The target is an SgcJ/EcaC family oxidoreductase from Bacteroidota.

Target sequence: MIWKIFLFRKQEAMTDEQIIRDKITTLGDIFKNPNDELFNTLFTADCDYITFMGEHLKGIKENLRVHTALANNWLFKGAELFTDIKQIKFPAENVAIVIATGAIKFRWQKKVNKKRLSINTNVFVKQNADWKIASFQNNRIKAPNFIQRLMMGK

Starting minibinder sequence: SEIEAYLARVNAVYYDDIAEFLPKLLAKLKRQKATGEGDEDDVDRKLRNAREAVKDLKAGDFFKLNRISQNNFKGVKV

Computed backbone of the complex, before any changes:
Amino acid sequence: MIWKIFLFRKQEAMTDEQIIRDKITTLGDIFKNPNDELFNTLFTADCDYITFMGEHLKGIKENLRVHTALANNWLFKGAELFTDIKQIKFPAENVAIVIATGAIKFRWQKKVNKKRLSINTNVFVKQNADWKIASFQNNRIKAPNFIQRLMMGK
Amino acid sequence: SEIEAYLARVNAVYYDDIAEFLPKLLAKLKRQKATGEGDEDDVDRKLRNAREAVKDLKAGDFFKLNRISQNNFKGVKV
């Protein structure tokens, strides 16, 4: 009896983290087939989305519009996002912060281009037993090149 | 427009990836024309588009690269 109650509560705790992990996996679909249903599943209505170039998309409608333009772009047709979750923290019961890396593999490439690796912060909020991204910021990971390292190292 | 400028910046960020792709695409289309593979008018149109895209890439004209449509090179595998 008691061990069944313990197992049930343990499963509930893993459900929050599993929902968030599933949302991060699903996030890649915004580059393939962006649509209202997908974006409402992933983002809050007033979400802030900061692109890998520093563009600030304010609200879910602007976020969808820009990603629709990108998905229809010749370069991103057939592209795949690969994500690696580095960290999940719960600073509050209804707030999660996810750090992940991402890389785009274009349709002609066999492997992701590791020179195009990015790192992102995802701030999730819990609403009605579901988790949605309220703030997303993506940065390119840029290592100094050989010339830049010489200039920095003297 | 704002979208057009955004897409031009995307092209600039991915310059090296585009430079990997476009010359291979051009070479593939040249072979298709030489062998008569596919519809001739379709191959000729794609070849003109590929030549223009390579020219625009070399010139750094990232706004003109936005002219590439999803259909410009449909069905061509490099």

Every structure and binding outcome we discuss comes from computation, and none has been measured.

## Variant 1: Val13 to Ala

We begin in the binder's first helix, with Val13 to Ala. Under this variant, interaction with the target is predicted to be favoured over the starting design. Valine rests against target Phe52 and Met53, while alanine reaches only Phe52. Elsewhere, backbone hydrogen bonds appear from binder Asp17 to target Trp108 and from binder Leu65 to target Trp74. Alanine is small and suits a helix, so it may let the binder settle more comfortably. This becomes the current lead.

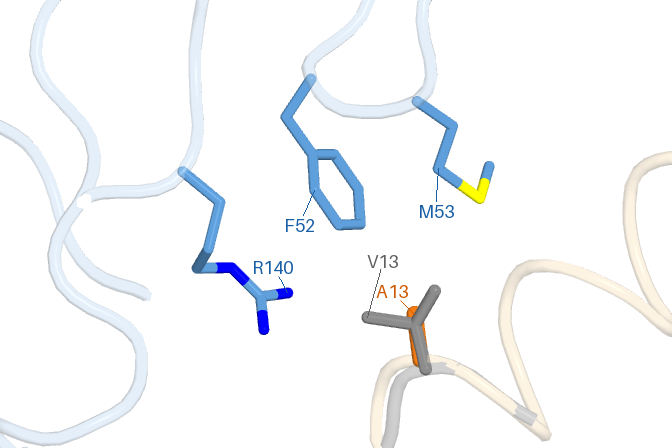
Binder Val13 to Ala, with the old side chain gray, the new one orange, and target Phe52, Met53 and Arg140 blue. Here and below, any dashes link polar atoms that lie close in one sampled model; the discussion ignores those that don't recur across predictions.

## Variant 2: Asn11 to Ala, Tyr14 to Asp

Relative to the current lead, Asn11 to Ala with Tyr14 to Asp is predicted to make a far poorer binder. Position 11 had only glancing contacts to lose. Tyr14, however, lies among target Phe52, Leu75, Phe76, Phe106 and Arg116. Aspartate gives up the first three and forms salt bridges with target Arg116 and Arg140. A small charged group probably cannot stand in for a ring on this largely hydrophobic patch, though the replacements are not separated. We keep neither.

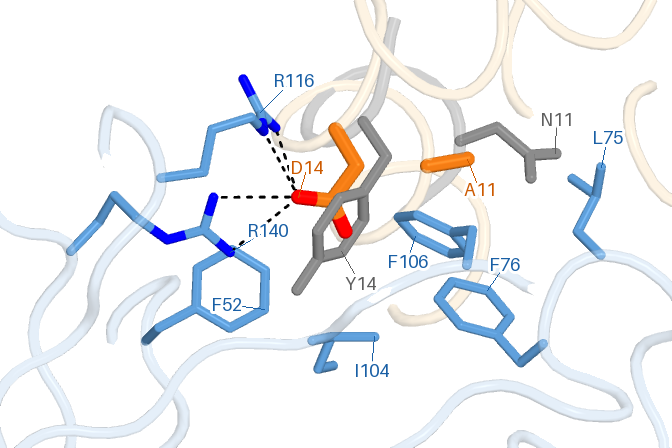
Binder Tyr14 to Asp and Asn11 to Ala, with target residues including Phe52, Phe76, Arg116 and Arg140.

## Variant 3: Asn11 to Leu

Versus the current lead, the Asn11 to Leu variant is modelled as the stronger binder. Asparagine only grazes target Asn73, Trp74 and Leu75, whereas leucine settles against target Leu75 and Phe76. Covering those nonpolar side chains plausibly explains the gain, even though binder Tyr14 lets go of target Leu75. Leu11 joins Ala13 in the current lead.

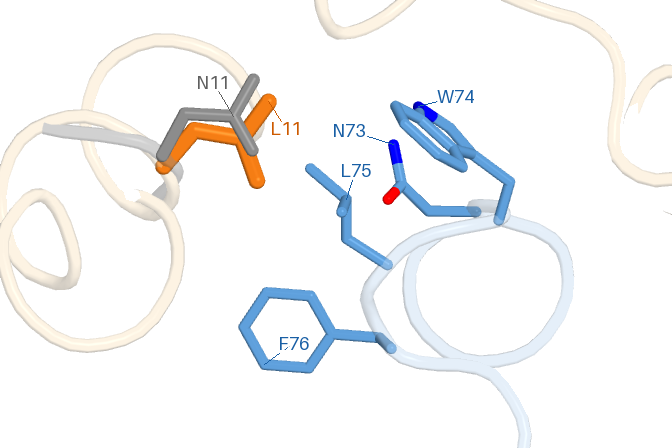
Binder Asn11 to Leu beside target Asn73, Trp74, Leu75 and Phe76.

## Variant 4: Tyr14 to Trp, Asp17 to Ile

The predicted affinity conferred by Tyr14 to Trp with Asp17 to Ile trails that of the current lead. Tryptophan keeps the tyrosine's partners and adds target Ile104. One turn along, Asp17 hydrogen bonds to target Trp108, Gln109 and Asn113 and pairs with target Arg116. Isoleucine offers only packing against target Phe106 and Trp108. Losing that polar network is the likelier cause, although the larger ring could contribute. Both replacements are dropped.

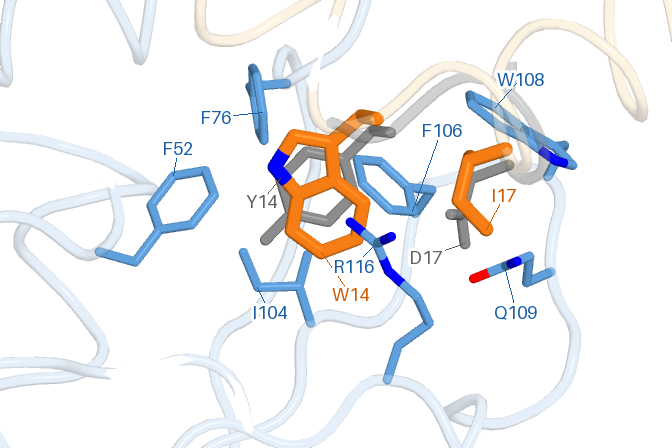
Binder Tyr14 to Trp and Asp17 to Ile, with target residues including Ile104, Phe106, Trp108, Gln109 and Arg116.

## Variant 5: Asp41 to Glu

With Asp41 to Glu, in the second helix, binding is expected to stay level with the current lead. Neither side chain makes lasting contact with the target, and the charge is unchanged, so the interface has little reason to respond. We keep Asp41.

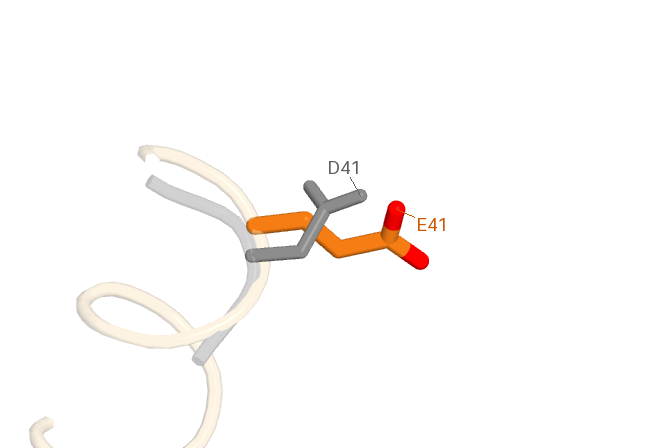
Binder Asp41 to Glu, with no target residue near enough to draw.

## Variant 6: Arg9 to Tyr, Glu20 to Gln

Back in the first helix, Arg9 to Tyr with Glu20 to Gln is predicted to leave the interaction essentially unaffected. Tyrosine still leans on target Met53 but loses arginine's salt bridge to target Glu55. Glutamine preserves the hydrogen bond to target Gln109 while leaving target Trp108. Neither charge looks essential when the two are removed together. The current lead stands.

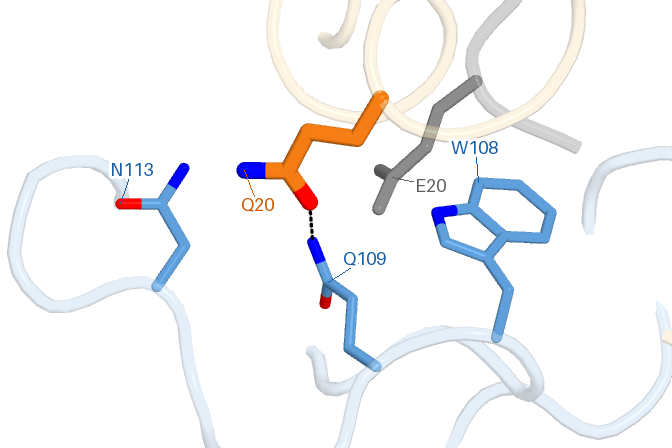
Binder Glu20 to Gln near target Trp108, Gln109 and Asn113.

## Variant 7: Gln70 to Asn

Relative to the current lead, Gln70 to Asn in the third helix gives a roughly equivalent binder in the prediction. Glutamine hydrogen bonds to the backbone of target Asn72 and touches target Trp74. Asparagine does both and also bonds to the Trp74 backbone. Either length of amide seems to serve, and Gln70 stays.

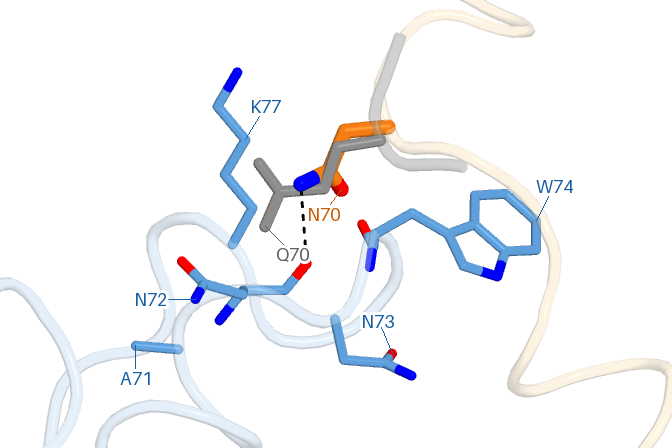
Binder Gln70 to Asn, with target residues including Asn72, Asn73 and Trp74.

## Variant 8: Tyr6 to Phe

The Tyr6 to Phe variant is computed to bind about as well as the current lead. Both rings, early in the first helix, lie against target Thr51, Met53, Glu55 and Val66. Since only the hydroxyl is removed, we can infer that the ring does most of the work. Tyr6 is retained.

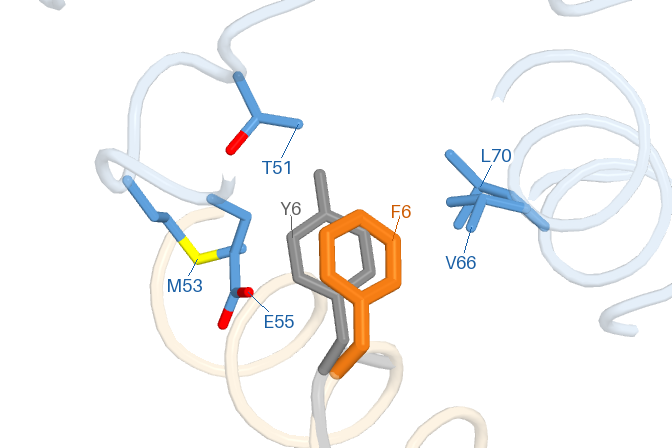
Binder Tyr6 to Phe among target Thr51, Met53, Glu55, Val66 and Leu70.

## Variant 9: Leu11 to Gln, Asp56 to Ala

The predicted affinity conferred by Leu11 to Gln with Asp56 to Ala exceeds that of the current lead. Position 11 leaves target Leu75 and Phe76 for target Trp74, which glutamine both touches and hydrogen bonds to. The backbone hydrogen bond of binder Ala13 also moves from target Arg116 to Arg140.

Position 56, in the second helix, has no stable target contact before or after. The new bond to target Trp74 is a tempting explanation, but alanine could help through helix stability or overall charge, so the credit belongs to the pair. Both enter the current lead.

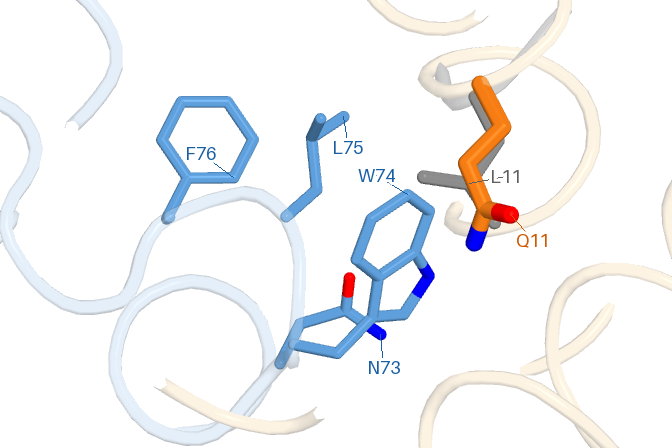
Binder Leu11 to Gln beside target Asn73, Trp74, Leu75 and Phe76.

## Variant 10: Asp16 to Lys, Gly75 to Asn

With Asp16 to Lys and Gly75 to Asn, binding is expected to remain about level with the current lead. Lysine loses aspartate's salt bridge to target Arg116. In the binder's terminal loop, asparagine hydrogen bonds to target Lys77, which glycine only brushed. The loss and gain may cancel, or both may be minor. Neither replacement is carried forward.

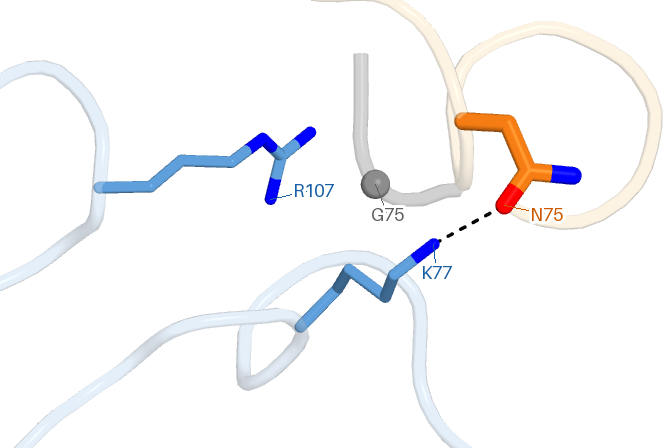
Binder Gly75 to Asn near target Lys77 and Arg107.

## Variant 11: Gln70 to Tyr, Phe73 to Glu

Under Gln70 to Tyr with Phe73 to Glu, the interaction is predicted to be disfavoured relative to the current lead. Tyrosine still touches target Trp74 but loses the hydrogen bonds to the target backbone at Asn72 and Trp74. Binder loop position 73 loses its backbone bond to target Arg107, and binder Gln11 disengages from target Trp74. These missing bonds probably matter, but we cannot divide the blame. We discard the pair.

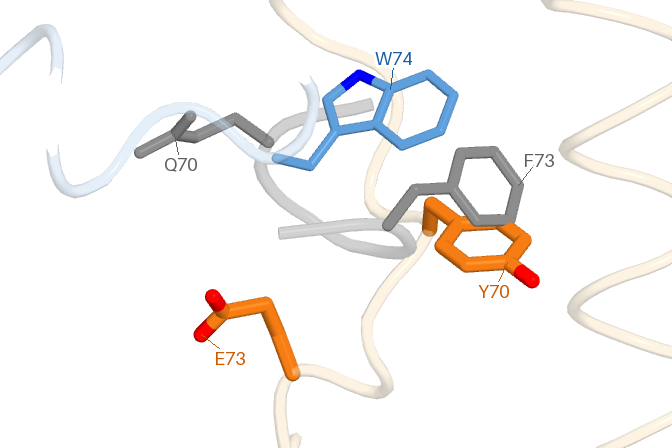
Binder Gln70 to Tyr and Phe73 to Glu with target Trp74, the old binder laid onto the new pose.

## Variant 12: Ser69 to Val

Ser69 to Val is predicted to make a binder about equivalent to the current lead. Both side chains reach from the third helix to target Trp74. Binder Gln11 and Lys24 gain hydrogen bonds while binder Phe73 loses one, with no evident net benefit. We stay with serine.

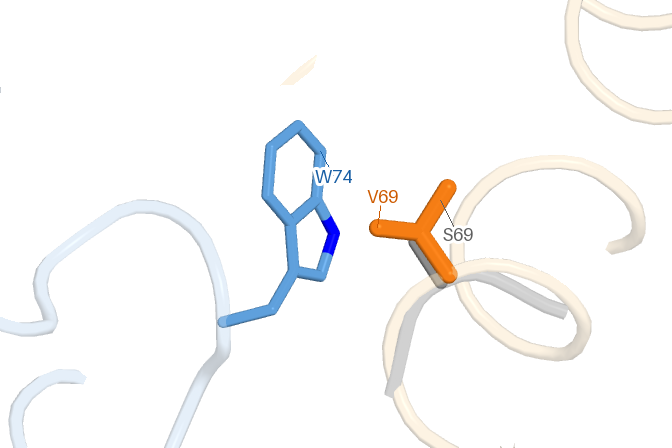
Binder Ser69 to Val beside target Trp74.

## Variant 13: Val76 to Glu

Versus the current lead, the Val76 to Glu variant is modelled as a similarly good binder. This loop position makes a backbone hydrogen bond to target Arg107 either way, and the new negative charge forms no salt bridge. Notice that binder Gln11 loses its hydrogen bond to target Trp74 without clear cost, which cautions us against overrating that bond. Val76 remains.

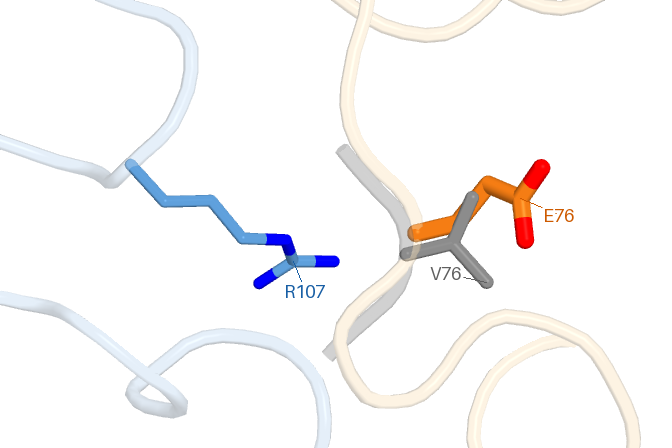
Binder Val76 to Glu beside target Arg107.

## Variant 14: Leu7 to Asn, Arg9 to His

With Leu7 to Asn and Arg9 to His, computed affinity falls short of the current lead's. Leucine sits against target Leu70 and Asn73, which asparagine scarcely reaches. Histidine only skims target Met53 and loses the salt bridge to target Glu55. Since that bridge also disappears in variant 6 without penalty, reduced packing along the first helix is the likelier explanation. We keep neither replacement.

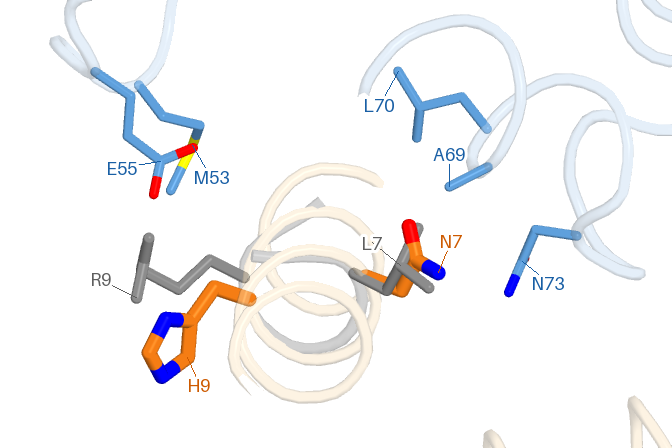
Binder Leu7 to Asn and Arg9 to His with target Met53, Glu55, Ala69, Leu70 and Asn73.

## Variant 15: Tyr14 to Gln, Gln70 to Val

Once Tyr14 to Gln and Gln70 to Val are introduced, binding is expected to decrease sharply relative to the current lead. Gln14 hydrogen bonds to target Arg116 and still touches target Leu75 and Phe106, but loses Phe52. Val70 has no side-chain amide to bond with the target backbone at Asn72 and Trp74. Either loss could be responsible, although this echoes variant 2, which also removes the Tyr14 ring. The current lead is unchanged.

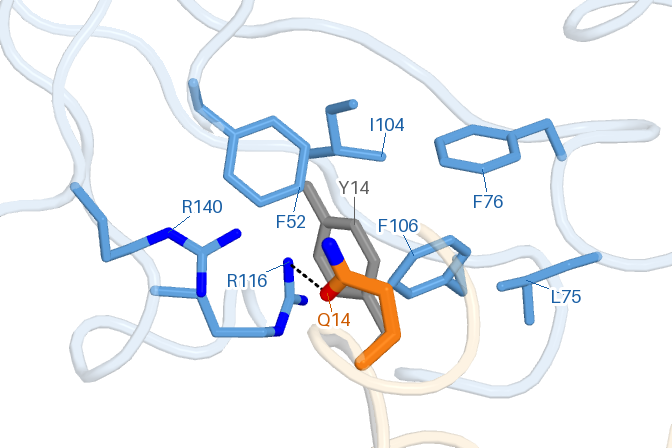
Binder Tyr14 to Gln, with target residues including Phe52, Leu75, Phe106 and Arg116.

## Variant 16: Val76 to Ala

Under Val76 to Ala, the predicted interaction is much the same as the current lead's. The backbone hydrogen bond to target Arg107 persists. Valine, glutamate and alanine all fare alike, suggesting that the side chain matters little here. We retain valine.

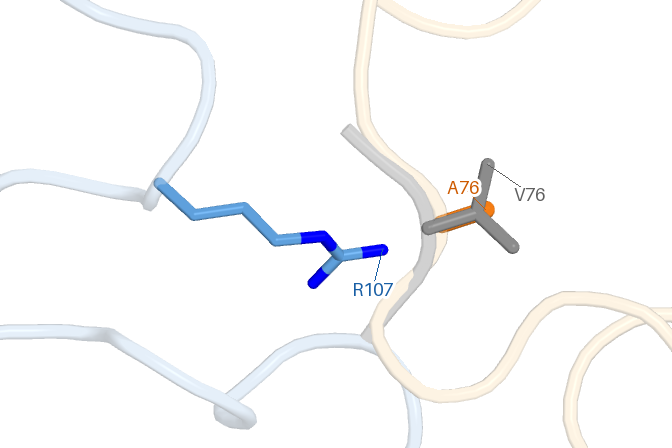
Binder Val76 to Ala beside target Arg107.

## Variant 17: Gln11 to Ile, Ala13 to Ile

Relative to the current lead, Gln11 to Ile with Ala13 to Ile is predicted to make a poorer binder. Position 11 trades target Trp74 for Phe76. Position 13 regains target Met53, and its backbone bond shifts from target Arg140 to Arg116. Meanwhile, binder Tyr6 and Val10 both lose target Leu70. The branched side chains may displace the helix, consistent with alanine beating valine at position 13, but neither replacement is isolated. Both are dropped.

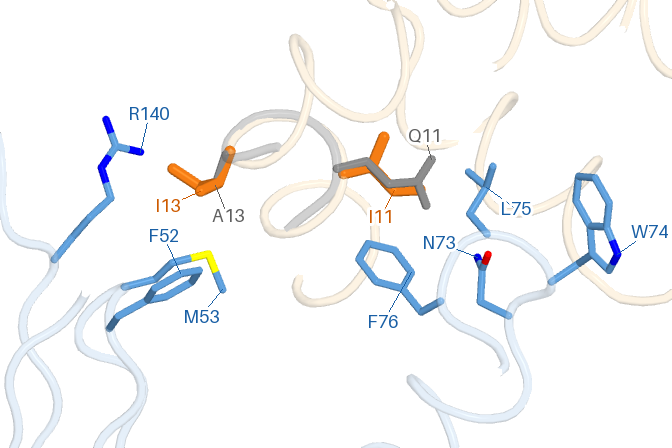
Binder Ala13 to Ile and Gln11 to Ile, with target residues including Phe52, Met53, Trp74, Phe76 and Arg140.

## What the target asks of a binder

The best design overall is variant 9, which differs from the start by Asn11 to Gln, Val13 to Ala and Asp56 to Ala. It is predicted to bind far better than the starting design, and its interface is modelled with confidence.

Final sequence: SEIEAYLARVQAAYYDDIAEFLPKLLAKLKRQKATGEGDEDDVDRKLRNAREAVKALKAGDFFKLNRISQNNFKGVKV

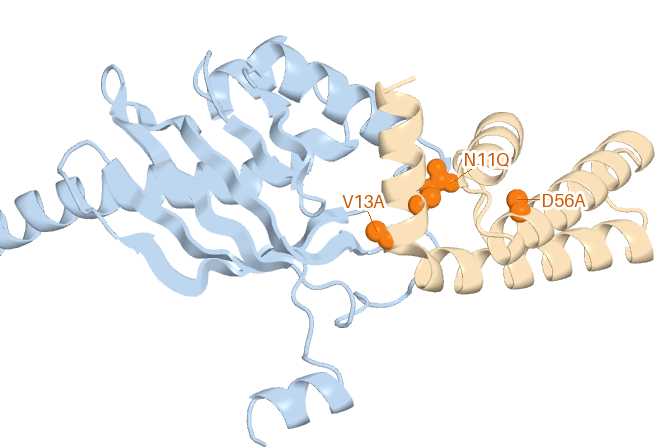
The final complex, with the target pale blue, the binder pale orange, and side chains that differ from the start as orange spheres.

The binder's first helix carries most of the interface. The predictions favour an aromatic ring at position 14, against target Phe52, Leu75 and Phe106, and aspartate at 17, facing target Gln109, Asn113 and Arg116. They accept tyrosine or phenylalanine at 6 and favour leucine at 7, beside target Leu70, with a side chain at 9 that reaches target Met53. In the third helix, they favour an amide at 70 that bonds to the target backbone. The evidence for keeping these features at 7, 9, 14, 17 and 70 comes from paired replacements, so it remains an inference.

Single replacements show more directly that the predictions prefer small alanine to valine at binder position 13, and a side chain that engages the target at 11. Leucine helps there, and glutamine does better still when accompanied by Ala56. Binder positions 41, 69 and 76 tolerate the replacements tried.

The predictions argue against trading the ring at 14 for a smaller polar group, a feature of both of the largest setbacks. They also discourage thinning the packing at 7 and 9, putting isoleucines at 11 and 13 together, and giving up the hydrogen bonds at 17 or 70 for packing alone.